Interviewer: The target is tetrahydromethanopterin S-methyltransferase from Methanosarcinaceae, possibly just one domain of it, and the binder is a helical miniprotein of 63 residues.

Target sequence: MGWPVISGDYIVGDPKSPVAVVTLASDYQSLNLKNYAICGTCFTENFGIEKVIVNVLSNPRISCLVVCGQESDHFAGQSLLALAENGVSAFGGSKRIIGSEGVIPYLDDIPATAISRFLREIEVIDLVGTTDPAVIQQAIDSCSRKERGEAPELSMPEINEHSWKKYEPEVKKNIMSKIKKG

Starting binder: MTEEEKEYRKWAKHEKEDLKKLYKKGKKELFEFHKNYLKEQAEKFGLSEIAKEILEELKKELN

Here is the predicted structure of the unmutated complex.
């Protein structure tokens, strides 16, 4: 089992849970959250968000993303919310998050179809700025009751931490294309 | 106007707004990054003259 497919600052909970949690700049370990599939930080409005999208989409059970914690200096939380609300403006492989206040709000390293799938399949919950574990846990539990309908099993190409960091643009493009077919 | 030119202009509208914000905040390094990014995207598709036009318009708007 090669999930999550991209390494980062996170902890895996129950991989069968429909809920992913992003705590932005807050330390998720002190929150003692439960019943999530993955919970981690996200500091940047570009690479951080791209990692979130890839790891969330590569687990077909995930349908909900709780965005909470202290906002990052790069407005990663605001950018995730803007992405969910407005999508991206795309040209020539560039995907700019519309309405992002982030510094470099481009999701250039993942295909537009992955972004479209994320927007279609994942409900984003706005708890940006919330650090109260009880409030965050209630959101996780609420999302857990909203299971996705039965979906076909998706076969994702295996992308491990080592190969992702060293991929040439062409190889990354091919891997993201296989995710897009999922 | 080609479809690529239309799409570039639509996308670049957002970049131009970011450049204005960065200029007003005095963020010179980020301003240059975004200016170069706008130009680089245009160059990939043979639209460098359109990027020049947009940047000239921006320069007038910034005084």
């Amino acid at each position: 089992m090669g999930w999550p497919v991209i390494s980062g600052d996170y902890i895996v909970g129950d991989p069968k849970s429909p809920v992913a949690v992003v705590t932005l700049a807050s330390d998720y370990q002190s929150l003692n959250l439960k019943n999530y599939a993955i919970c981690g930080t996200c500091f940047t409005e570009n690479f951080g968000i791209e990692k979130v999208i890839v790891n969330v989409l590569s687990n077909p059970r995930i349908s909900c993303l709780v965005v909470c914690g202290q906002e990052s200096d790069h407005f990663a939380g605001q950018s995730l919310l803007a992405l969910a609300e407005n999508g991206v403006s795309a040209f020539g492989g560039s995907k700019r998050i519309i309405g992002s206040e982030g510094v470099i709000p481009y999701l250039d390293d993942i295909p537009a179809t992955a972004i479209s799938r994320f927007l279609r399949e994942i409900e984003v919950i706005d708890l940006v700025g919330t650090t109260d574990p009880a409030v965050i846990q209630q959101a996780i539990d609420s999302c857990s009751r909203k299971e996705r309908g039965e979906a076909p099993e998706l076969s994702m190409p295996e992308i491990n931490e080592h190969s992702w960091k060293k991929y040439e643009p062409e190889v990354k493009k091919n891997i993201m294309s296989k995710i897009k077919k999922g | 106007m080609t479809e690529e030119e239309k799409e570039y202009r639509k996308w670049a509208k957002h970049e131009k707004e970011d450049l204005k914000k960065l200029y007003k905040k005095g963020k010179k390094e980020l301003f240059e990054f975004h200016k170069n990014y706008l130009k680089e995207q245009a160059e990939k598709f043979g639209l460098s003259e359109i990027a020049k036009e947009i940047l000239e318009e921006l320069k007038k708007e910034l005084n």

Where does the binder sit?

Designer: Its first two helices cover strands and loops running from target S89 to D108. That patch offers the aromatic rings of F91 and Y106, the charges of R96 and D108, and hydrophobic V103 and I104. All structures and binding outcomes here are predictions, with no measured affinities behind them.

Interviewer: Binder W11, in the first helix, lies against target S89, A90, F91 and S94 and hydrogen-bonds to S94. What does W11F do?

Designer: The model finds it less likely to bind and cannot place it reliably. Phenylalanine keeps a ring but has no hydrogen-bond donor, which may matter beside these serines.

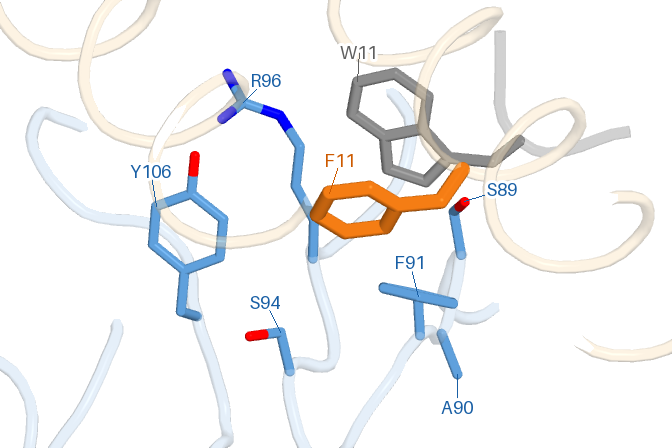
W11F near target S89, A90, F91 and S94, with the old side chain gray, the new one orange and target residues blue. Only one of the repeated predictions is pictured each time, with dashes for its possible hydrogen bonds; a bond that most other predictions lack is treated as absent in the text.

Interviewer: Further along that helix, D18 forms a salt bridge with target R96. And D18I?

Designer: Predicted binding is about the same. The binder shifts, I18 rests against R96, and binder F33 reaches target Y167. Nonpolar contact may make up for the lost charge pair.

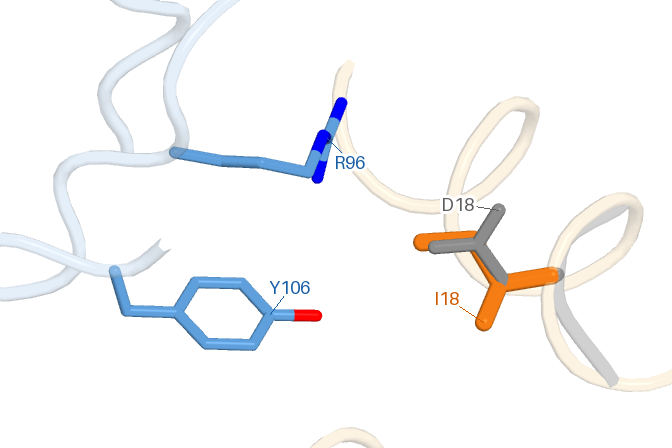
D18I with target R96 and Y106.

Interviewer: Y8, also in the first helix, leans on target F91. What about Y8D?

Designer: That variant is less likely to bind, by the model, and has no dependable pose. A short, charged side chain probably covers F91 poorly.

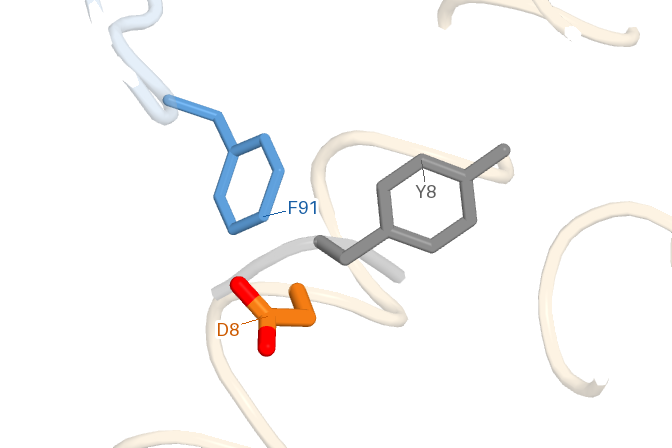
Y8D beside target F91.

Interviewer: E4, near the binder's N-terminus, only grazes target F91. How does E4W fare?

Designer: Its predicted chance of binding falls, and its placement is uncertain. With so little contact there originally, the cause is unclear.

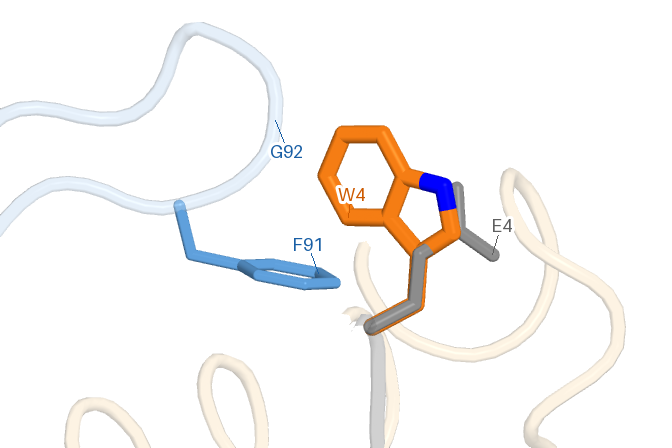
E4W with target F91 and G92.

Interviewer: And E4F, at that same peripheral position?

Designer: It is far less likely to bind, the model says, again without a trustworthy pose. Both aromatic swaps remove a glutamate that may stabilize the start of the helix, though that is conjecture.

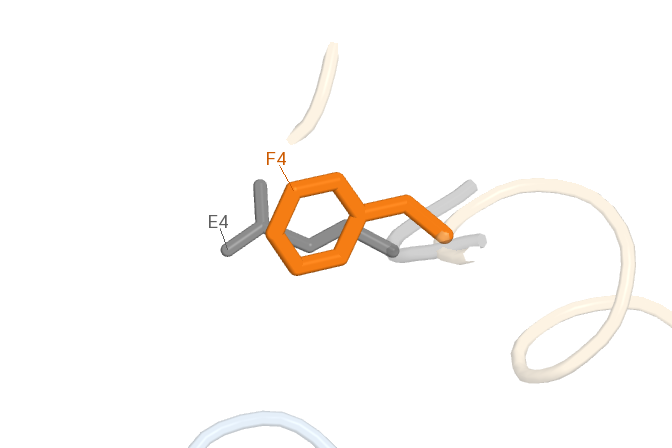
E4F, with no target residue near enough to be drawn.

Interviewer: In the second helix, H34 touches target Y106 and hydrogen-bonds to it and to the V103 backbone. What happens with H34N?

Designer: Binding becomes far less likely in the prediction, and no clear pose emerges. Asparagine is a poor helix former and might hold its polar group awkwardly here, so lost contacts need not be the cause.

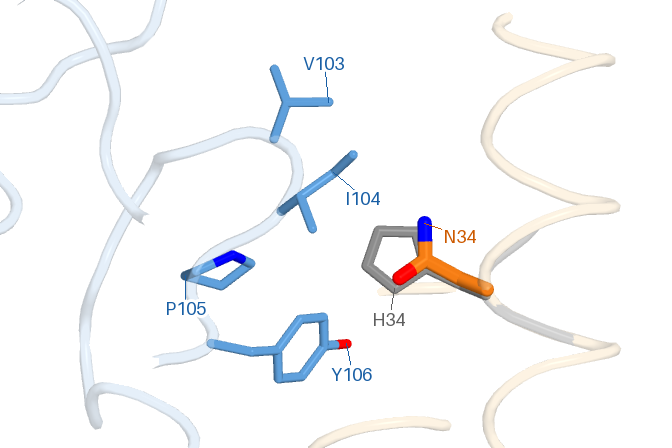
H34N near target V103, I104, P105 and Y106.

Interviewer: One turn earlier, L30 rests on target V103. What does L30A give?

Designer: A design the model rates more likely to bind, which becomes the current lead. A30 just brushes target E101, G102 and V103, and the binder repositions. Its W11 and E15 now hydrogen-bond to S89 instead of S94 and Y106, and its K27 meets E101. The smaller side chain may let it settle differently against this loop.

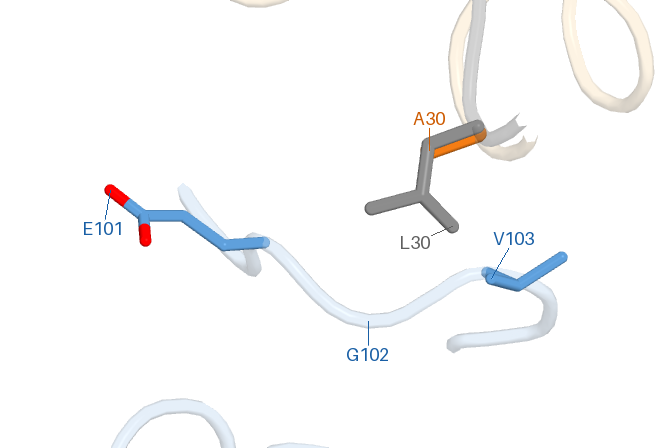
L30A with target E101, G102 and V103.

Interviewer: On that lead, Y8 still contacts target F91. How about Y8R?

Designer: By the model, it is far less likely to bind, with no reliable placement. Charges of both signs fare poorly here, suggesting that F91 prefers the tyrosine ring.

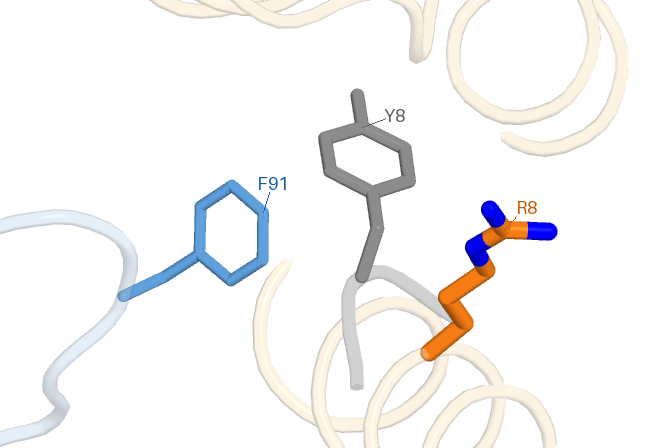
Y8R beside target F91.

Interviewer: D18 still pairs with target R96. What does D18Y change?

Designer: The variant is far more likely to bind in the model and takes over as the current lead, with L30A kept. Y18 lies against R96, and binder Q41 gains contact with S94, while K27 leaves E101 and H34 leaves R96. A broad ring can stack against arginine's flat, charged end, plausibly offering more than aspartate or isoleucine.

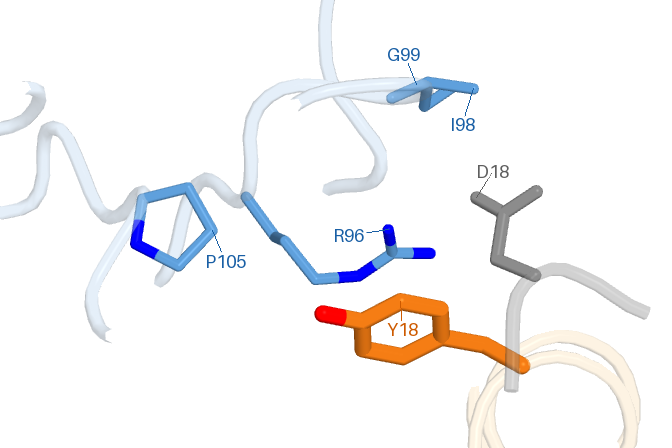
D18Y among target R96, I98, G99 and P105.

Interviewer: In the second helix, Q41 touches target F91 and S94, and F45 covers F91 and G92. What about Q41L/F45W?

Designer: Predicted binding becomes far less likely, and the pose is unresolved. Leucine removes a polar group near S94 and tryptophan may crowd F91, but their effects cannot be separated.

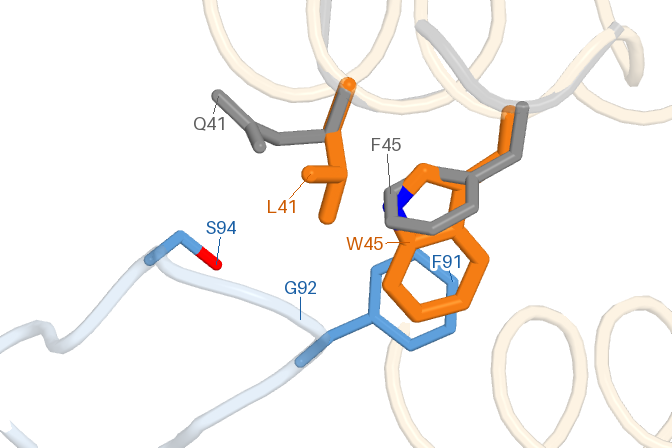
Q41L/F45W with target F91, G92 and S94.

Interviewer: E15 hydrogen-bonds to target S89 and forms a salt bridge with R96, while F45 sits on F91 and G92. And E15G/F45A?

Designer: The model makes that pair far less likely to bind. In a shifted pose, G15 hardly reaches R96, A45 keeps only F91, and binder W11 loses its bond to S89. Lost polar contacts, a helix loosened by glycine or thinner cover on F91 could each contribute.

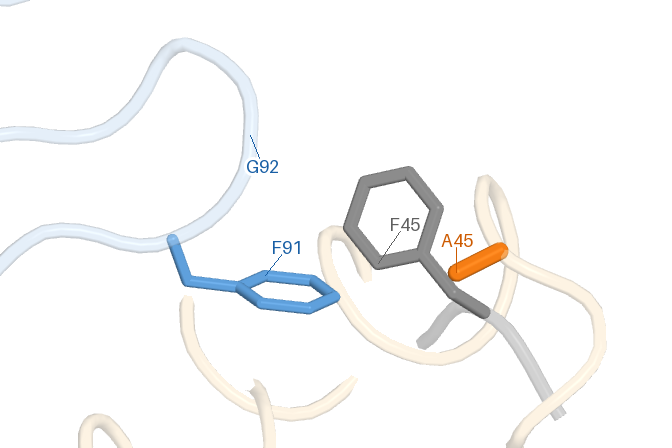
The F45A swap with target F91 and G92.

Interviewer: K25, at the end of the first helix, makes only glancing contact with target E101. What does K25R do?

Designer: It leaves the binder far less likely to bind, according to the model. R25 does form a salt bridge with E101, but binder W11 switches its hydrogen bond to S94, E15 loses its bond to S89, and E29 leaves V103. The new bridge may come at the expense of the wider fit.

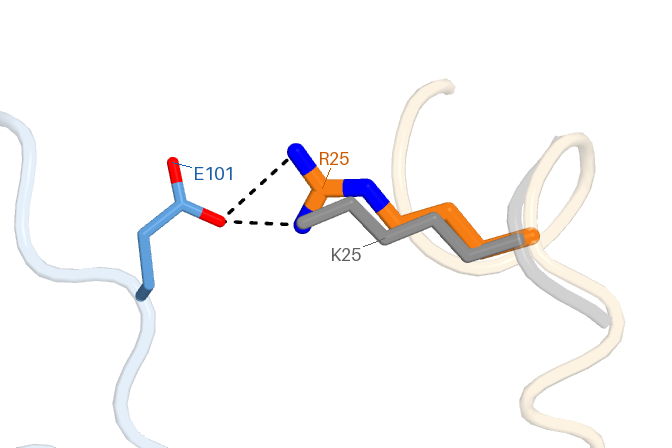
K25R beside target E101.

Interviewer: In the current lead, H34 hydrogen-bonds to target Y106. How does H34A come out?

Designer: More likely to bind, by the model, so it joins L30A and D18Y in the current lead. A34 scarcely touches Y106, but binder W11 adds contact with S89, E15 with R96, and K25 forms a salt bridge with E101. Alanine is small and favors helices, which could explain the contrast with asparagine, although the surrounding design also differs.

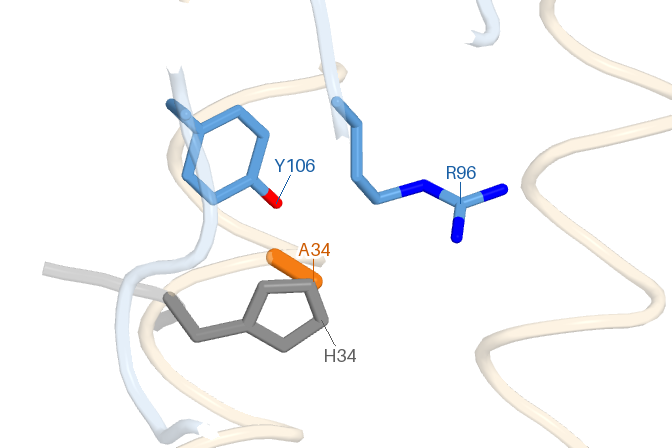
H34A with target R96 and Y106.

Interviewer: Y18 rests on target R96, and Q41 on F91. What about Y18Q/Q41S?

Designer: The predicted likelihood of binding drops sharply, with no convincing pose. Losing the ring at R96 fits the earlier result at position 18, but shortening Q41 could also be responsible.

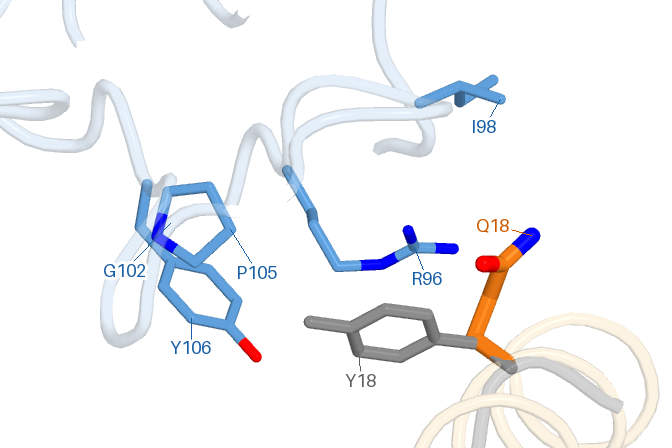
The Y18Q swap near target R96, I98, P105 and Y106.

Interviewer: H14, in the first helix, skims target S89, R96 and I98. Y37, in the second, hydrogen-bonds to S94 and D108 and touches S94 and Y106. What does H14V/Y37H do?

Designer: The model judges it more likely to bind, and both swaps enter the current lead. V14 stays marginal, H37 keeps the tyrosine's contacts, and the bridge from binder K25 to E101 disappears. Those contacts don't explain the gain, and neither swap can be credited alone.

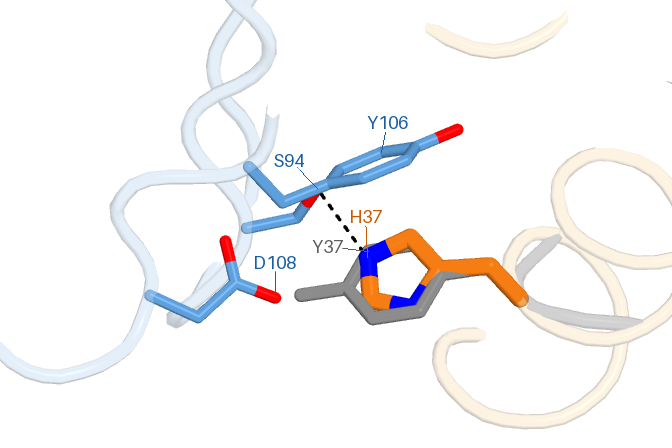
The Y37H swap with target S94, Y106 and D108.

Interviewer: W11 now hydrogen-bonds to target S89 and lies against S89, A90 and F91. And W11Y?

Designer: It is about as likely to bind in the prediction, so W11 stays. Y11 covers the same residues and hydrogen-bonds to S94, while binder L47 reaches F91. Together with the phenylalanine result, this suggests the position needs a ring with a donor.

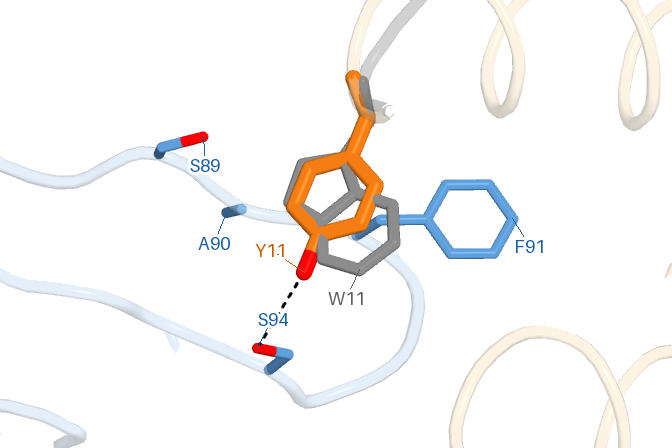
W11Y with target S89, A90, F91 and S94.

Interviewer: F45 still covers target F91 and G92. What about F45L alone?

Designer: The model sees little difference, and the lead keeps F45. L45 loses G92 but holds F91, so a sizeable aliphatic side chain seems sufficient.

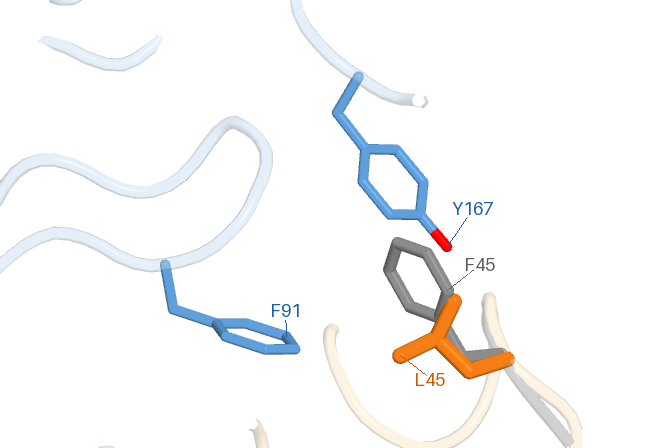
F45L with target F91 and Y167.

Interviewer: E7, early in the first helix, also touches target F91. How does E7R fare?

Designer: The predicted chance of binding is essentially unchanged, and E7 remains. R7 still touches F91, so chain length probably matters more than charge here.

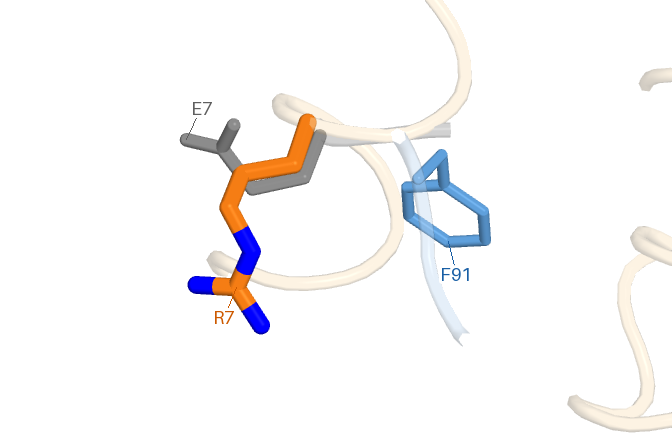
E7R beside target F91.

Interviewer: Which design comes out best overall?

Designer: The one carrying H14V/D18Y/L30A/H34A/Y37H. By the model, it is far more likely to bind than the start, and its interface is confidently predicted.

Final binder: MTEEEKEYRKWAKVEKEYLKKLYKKGKKEAFEFAKNHLKEQAEKFGLSEIAKEILEELKKELN

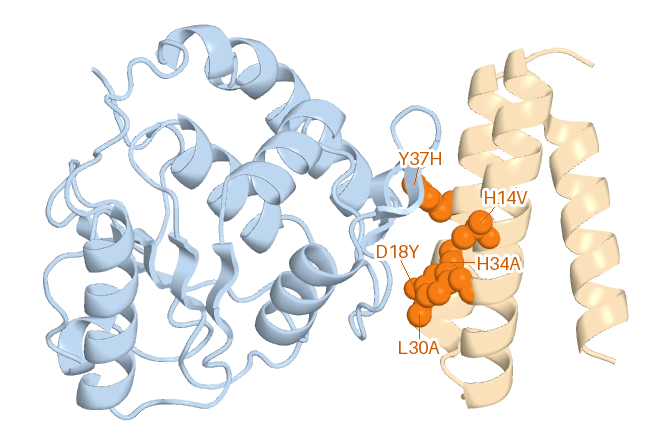
The final complex, with the target pale blue, the binder pale orange and side chains that differ from the start as orange spheres.

Interviewer: So what does this target want from a binder?

Designer: The predictions favor surrounding target F91 with a ring at binder position 8, a donor-bearing ring such as tryptophan or tyrosine at 11, and phenylalanine or leucine at 45. At target R96, they favor tyrosine at 18, alongside E15, which supplies a salt bridge and also bonds to S89. A polar ring at 37 links S94 and D108, Q41 touches F91 and S94, and F33 covers I104 and Y106, though those roles are not isolated by single swaps. Positions 30 and 34, facing the loop from V103 to Y106, do well with alanine.

They argue against charge at 8, aromatics at 4, phenylalanine at 11, asparagine at 34 and arginine at 25. An added salt bridge is no guarantee of better predicted binding, so each swap needs judging by its effect on the whole interface.